Mutations in a minibinder against a Poseidonia TusA family sulfurtransferase

A cysteine, lying in a loop just ahead of a helical proline, marked the binding site on the target, a TusA family sulfurtransferase from Poseidonia. The structures described here were model-generated, and all effects on binding were predicted from them rather than measured.

Target sequence: MAEKKSEVKATHRLDVLGFYCPVPVVKTRQTLHKLTNGDVLEVLADDPETLHDMPLLLNRSQHQLLGIVNENGEIRFTIEVIK

Starting binder, 72 residues: QDTVRIYFEDPDGEPYEVTIPLDDDDDDYYDVEFRFANGDEDGEAFDIPMSKRSARRFINRYRNYYYEFVIQ

The predicted pose of the binder on its target:
Amino acid sequence: MAEKKSEVKATHRLDVLGFYCPVPVVKTRQTLHKLTNGDVLEVLADDPETLHDMPLLLNRSQHQLLGIVNENGEIRFTIEVIK
Amino acid sequence: QDTVRIYFEDPDGEPYEVTIPLDDDDDDYYDVEFRFANGDEDGEAFDIPMSKRSARRFINRYRNYYYEFVIQ
């Protein structure tokens, strides 16, 4: 069950609208690498492959995928940085 | 085993040499290696798990739309 909603406010935002695989996941990984423990990254993507590839990336990390919201082809991932 | 290598420049101009080992594992993903290709710097590398579907889409897309390929 996803724990989404207004519980968590993003501290950083990554806009990868208009980019195809693997750009959204690569840029997310690079951004997470630079952030610090406790940051919350919001990633905005529209490549539907991110629905599969983003969880794959995050499952290999300590970071927590807090939620996915998919509205009208825009997909918002909320990620807690855990280091 | 078969390996695809792609020279890939992302939209921000960051160049990578990408290696996709087309392993026939039980996993439903490939461990795709991205190696920075910035001039004279030795490339730092990292792995990104990509579903086999996404990896095939990447190969086909970049062969046709964006960047050069090196296939071995």

The starting binder, which was the first working design, covered the target's Pro22, Val23 and Val26 with nonpolar side chains, mostly from its strands. Its helix presented polar groups to the target's Asp47, Glu49 and Asp53. All mutations were in the binder.

1. Phe8Met with Ile48Arg was predicted to reduce binding greatly relative to the working design. Both were strand positions: Phe8 had rested on target Pro22 and Val23, and Ile48 on target Val25 and Val26. The mutant could not be placed reliably. A charge among the valines was a plausible cause, although the two mutations were not separated.

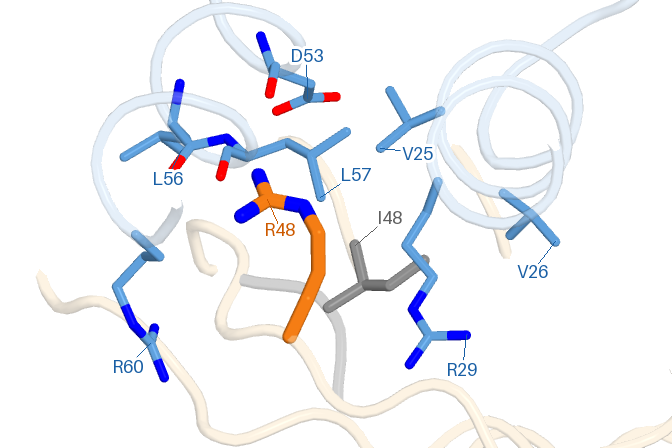
Ile48Arg, overlaid on the earlier pose near target Val25, Val26 and Leu57, with the old side chain gray, the new one orange and target residues blue. Dashes in these pictures mark polar contacts in a single prediction; only those that persist from model to model count as bonds in the text.

2. Arg57Asn was flagged as probably neutral for affinity and was not kept. On the binder's helix, Arg57 had formed salt bridges with target Asp47 and Glu49, whereas the shorter asparagine made no lasting contact. A new hydrogen bond from binder Arg61 to the backbone of target Cys21 may have offset the loss.

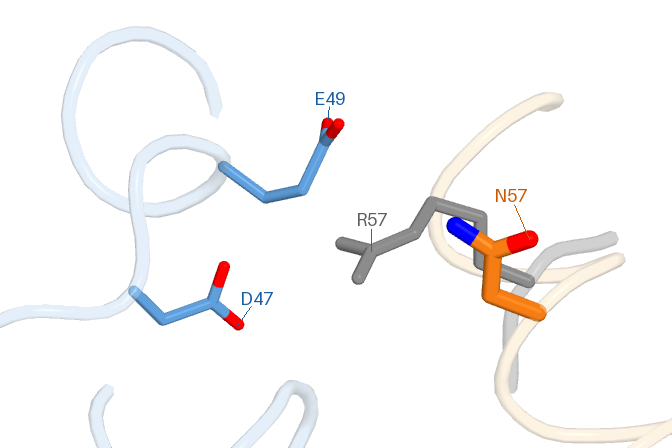
Arg57Asn beside target Asp47 and Glu49.

3. The combination of Pro11Lys, Phe36Ile and Phe58Ala was likely a setback. Loop residue 11 shifted from target Phe19 and Val23 to Gly18 and Phe19, and strand residue 36 gained packing against target Val26 and Gln30. On the helix, however, Ala58 only grazed target Pro22, which the phenylalanine had covered. Binder Asp12 also lost its salt bridge to target Lys27, and binder Ser51 its backbone hydrogen bond to target Asp53. These losses may have outweighed the added packing.

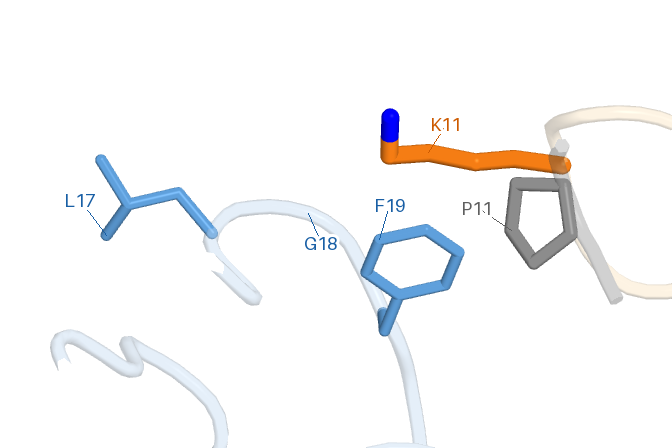
Pro11Lys near target Leu17, Gly18 and Phe19, with the old binder overlaid on the new pose.

4. For Tyr29His, Asp31Ser and Phe58His together, computed binding worsened sharply. On a binder strand, Tyr29 had lain against target Leu56 and Asp31 had paired with target Arg60, while the helical Phe58 covered target Pro22. No dependable pose emerged, perhaps because two packing rings became more polar just as a complementary charge was removed.

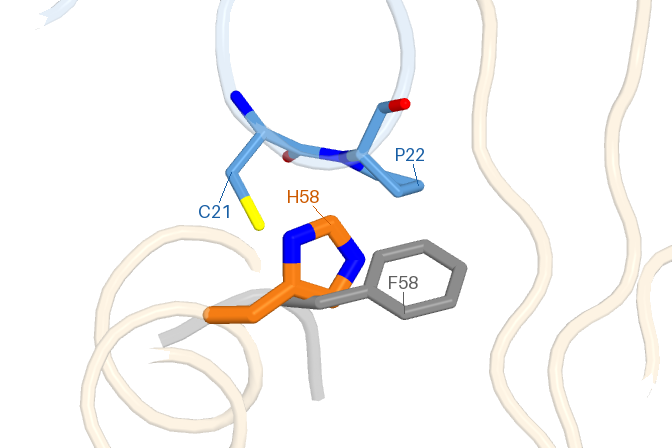
Phe58His beside target Cys21 and Pro22.

5. Arg53Tyr with Tyr62Asp presumably made the binder far inferior to the working design. In the binder's helix, Arg53 had formed a salt bridge with target Glu49, and Tyr62 had only brushed target Val23. With the mutant's placement uncertain, contacts could not show whether losing that bridge or bringing an acid near the valine mattered more.

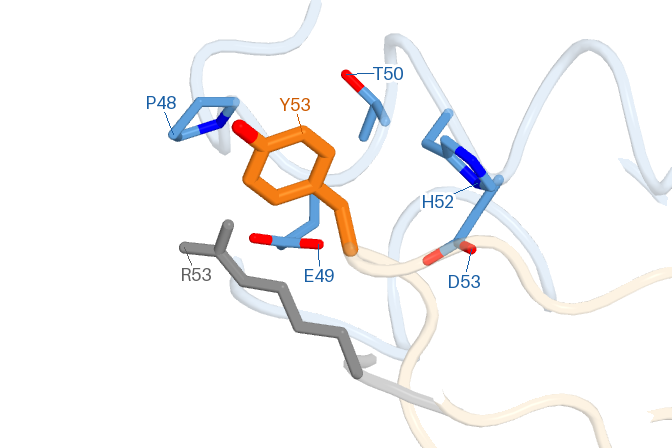
Arg53Tyr, overlaid on the earlier pose near target Glu49, His52 and Asp53.

6. According to the model, Ser54Tyr likely diminished binding severely. The helical serine had hydrogen-bonded to target Glu49 and Asp53, and the mutant found no well-defined position. A space suited to a small hydroxyl group probably could not accommodate an aromatic ring.

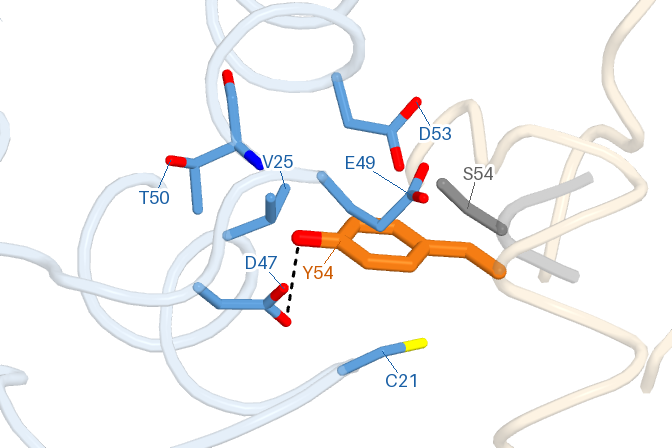
Ser54Tyr among target Cys21, Glu49, Thr50 and Asp53.

7. The predicted effect of Ser51Asp with Phe58Ala was a large reduction in binding. Strand residue Ser51 had made hydrogen bonds, one involving backbone, to target Asp53, and binder Phe58 had covered target Pro22. No trustworthy complex resulted. Repulsion between the two aspartates and exposure of the proline could both have contributed.

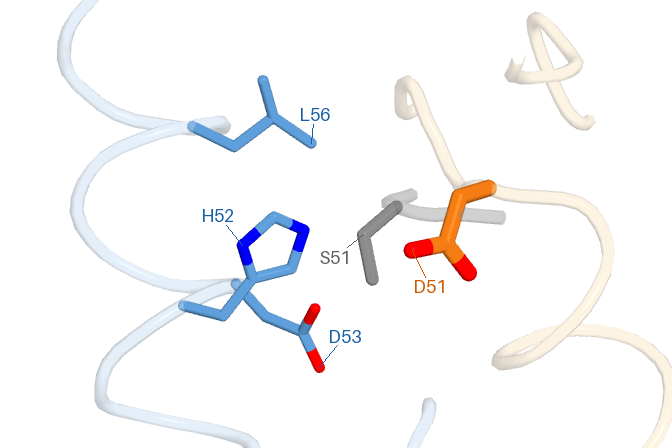
Ser51Asp near target His52, Asp53 and Leu56.

8. Pro11Lys, Glu41Asp and Arg53Ser together were flagged for a predicted affinity gain, and this mutant became the working design. In the binder's loop, Lys11 lay on target Gly18 and Phe19 instead of Phe19 and Val23, and its neighbours Asp10 and Asp12 joined it against the Phe19 ring. Binder Ser53 replaced a salt bridge to target Glu49 with a hydrogen bond, while loop residue 41 made no stable contact in either form. Binder Ser54 traded its hydrogen bond to target Glu49 for packing, and binder Asp12 and Arg57 lost their salt bridges to target Lys27 and Asp47, respectively. Fuller coverage of the ring may have compensated, but no single mutation could be credited.

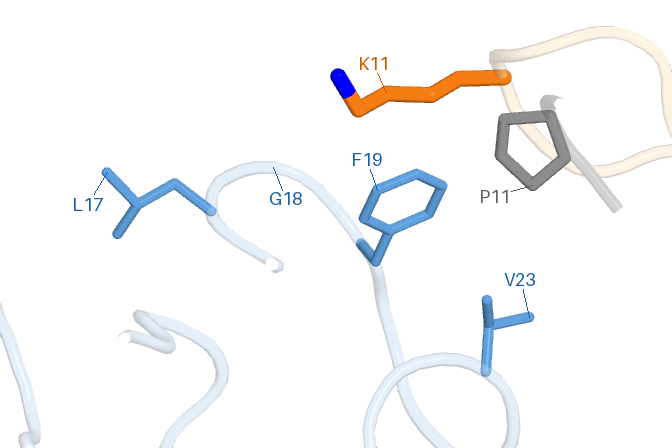
Pro11Lys with target Leu17, Gly18, Phe19 and Val23.

9. The set Lys11Val, Phe46Thr and Ile48Val was likely a major setback. Binder Lys11 had contacted target Gly18 and Phe19. On the strand, Phe46 had spanned target Val26, Arg29 and Gln30, with binder Ile48 sharing that valine. All three replacements were shorter and may have left too little packing surface, though no reliable pose was available to confirm this.

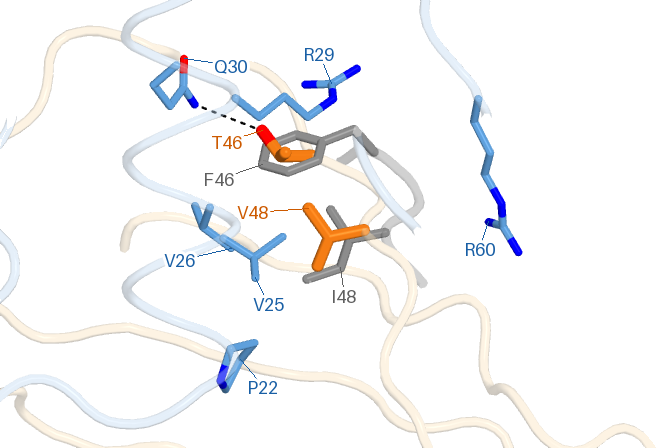
Ile48Val and Phe46Thr near target Val25, Val26, Arg29 and Gln30.

10. With Ser54Met, modelled binding worsened greatly. The serine had touched target Glu49 and hydrogen-bonded to target Asp53. Methionine instead pressed against target Cys21, Pro22 and Asp53, and binder Ser53 lost its hydrogen bond to target Glu49. Extra nonpolar contact apparently could not replace a small donor beside these carboxylates.

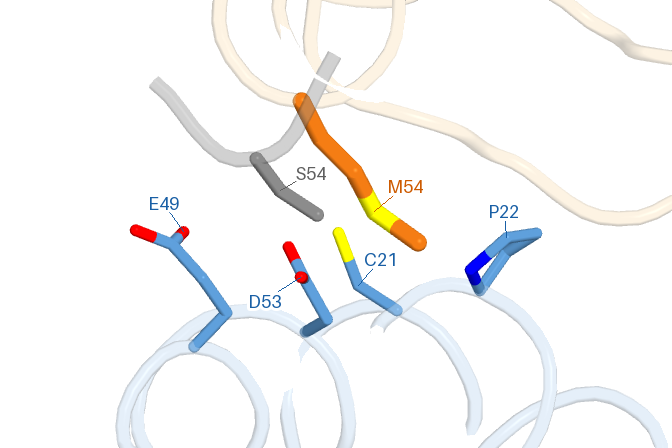
Ser54Met among target Cys21, Pro22, Glu49 and Asp53.

11. Phe8Lys with Tyr65Arg presumably left binding far below that of the working design. Binder Phe8 had rested on target Val23, whereas Tyr65, on the binder's helix, had no persistent contact. The mutant's pose was unresolved. Placing a charge against the valine was the more obvious suspect, but an indirect effect of Tyr65Arg was not excluded.

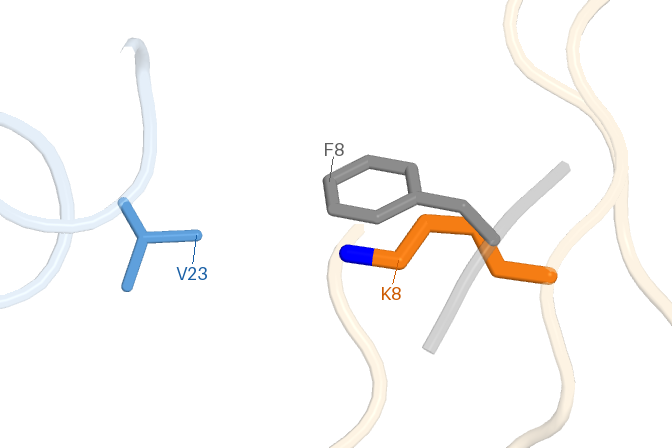
Phe8Lys beside target Val23.

12. Arg57Asn, now made in the updated background, likely enhanced binding according to the model, and was carried forward. The arginine's packing and salt bridge with target Glu49 gave way to a hydrogen bond from the asparagine. Unlike in mutant 2, there was no bridge to target Asp47 left to lose and the amide found a partner, which may explain the different result.

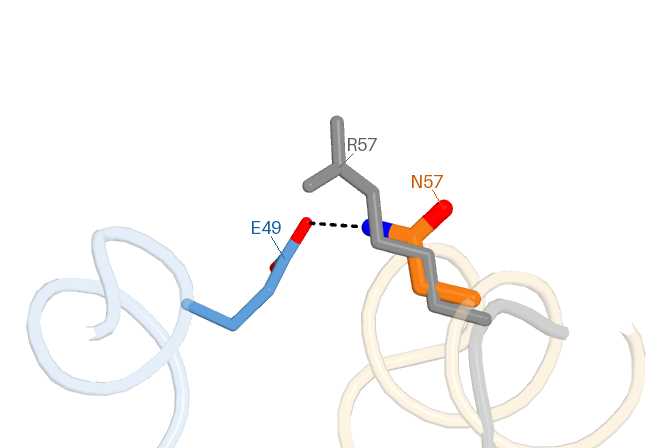
Arg57Asn beside target Glu49.

13. Asp24Gly with Ala37Leu was predicted to improve binding, and both mutations entered the working design. Neither loop position touched the target consistently before or after, so contacts did not explain the gain. An effect on the binder's loop conformation or net charge was possible.

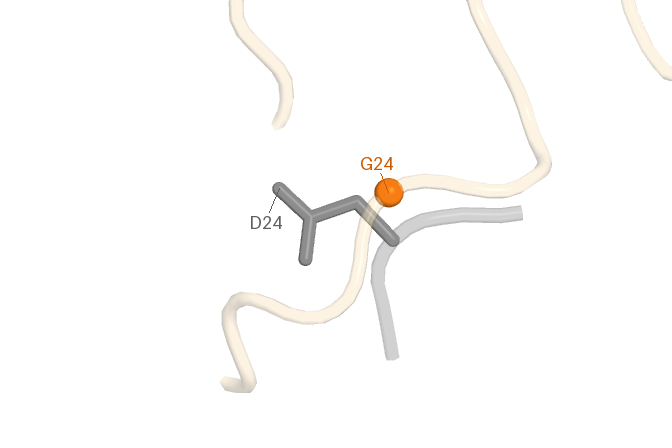
Asp24Gly, with no target residue near enough to be drawn.

14. Phe8Ile, Asp10Glu and Lys11Gln together were flagged for a large predicted loss of affinity. Along this strand and loop, residue 8 left target Val23 and residue 11 left target Gly18 and Phe19. Residue 10 exchanged its contact with that ring for a salt bridge to target Lys27, and binder Ser54 lost a backbone hydrogen bond to target Glu49. The new ion pair seemed a poor substitute for the lost packing.

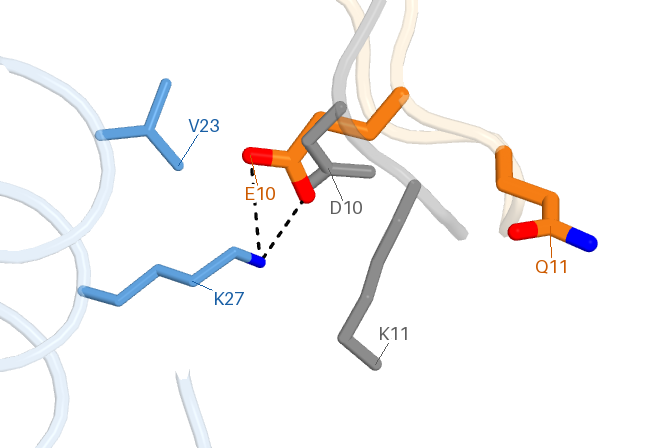
Asp10Glu and Lys11Gln near target Val23 and Lys27, with the old binder overlaid on the new pose.

15. Glu17Gln with Phe36Ile was likely a wash and was not retained. Strand residue 17 had no regular partner in either form. On another strand, Ile36 kept the phenylalanine's contact with target Gln30 but not with Val26. New contacts, from binder Asp10 to target Val23 and from binder Asp41 to target Gln30, may have balanced this.

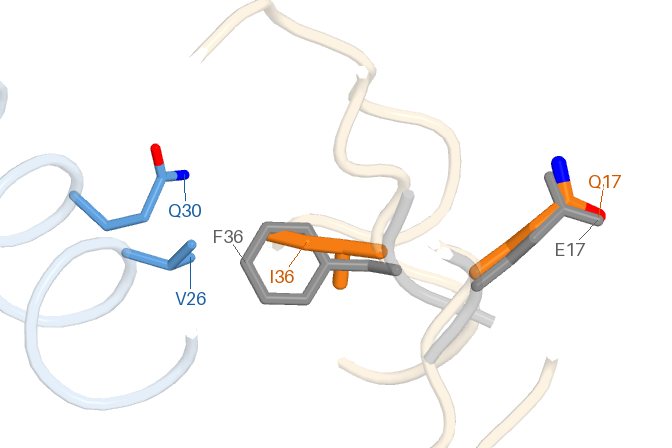
Phe36Ile and Glu17Gln, shown with target Val26 and Gln30.

16. For Met50Tyr with Ser54Arg, computed binding fell steeply. Strand residue 50 moved from target Pro22 to hydrogen-bond with target Asp53. Binder Arg54 replaced the serine's hydrogen bonds with salt bridges to target Glu49 and Asp53. Meanwhile, binder Tyr29 and Pro49 lost contact with target Leu56, and binder Phe46 with target Gln30, suggesting that the bulkier pair gained polar contacts at the expense of the sheet's fit.

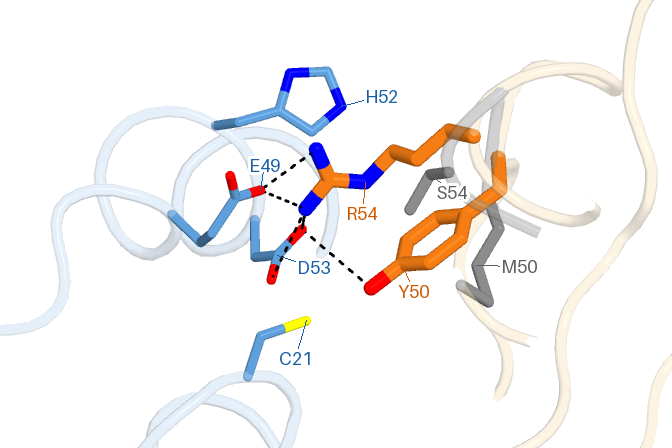
Ser54Arg and Met50Tyr near target Glu49, His52 and Asp53, with the old binder overlaid on the new pose.

The best design overall was mutant 13, which carried Pro11Lys, Asp24Gly, Ala37Leu, Glu41Asp, Arg53Ser and Arg57Asn. Its interface was modelled with confidence, and it was predicted to bind far better than the starting design.

Final sequence: QDTVRIYFEDKDGEPYEVTIPLDGDDDDYYDVEFRFLNGDDDGEAFDIPMSKSSARNFINRYRNYYYEFVIQ

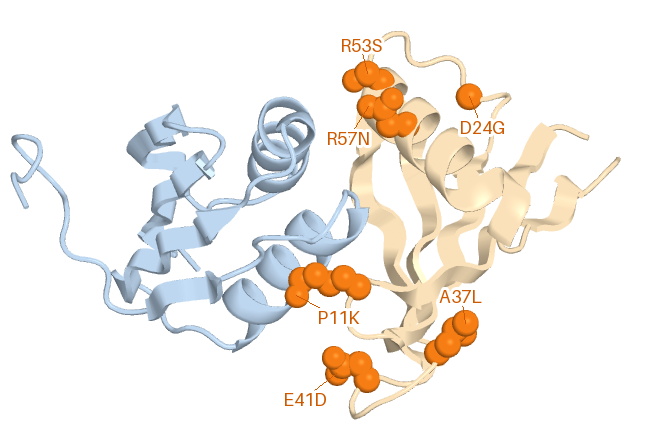
The final complex, with the target pale blue, the binder pale orange and side chains differing from the start as orange spheres.

Taken together, the predictions favored large nonpolar side chains over the target's Pro22, Val23 and Val26, supplied by binder Phe8, Phe34, Phe46, Ile48, Met50 and Phe58. Mutants that made members of this group smaller or more polar fared poorly, although each carried several mutations and Phe34 was never varied. At the edges, the favored designs laid binder Asp10, Lys11 and Asp12 on target Phe19, kept binder Tyr29 and Pro49 on target Leu56, and paired binder Asp31 with target Arg60.

Facing the target's Glu49 and Asp53, the predictions favored small, neutral hydrogen-bonding residues: binder Ser51, Ser53, Ser54 and, depending on background, Asn57. They argued most clearly against bulk at binder position 54, and more tentatively against an acid at position 51, charges on the valine patch, and salt bridges gained at the cost of packing.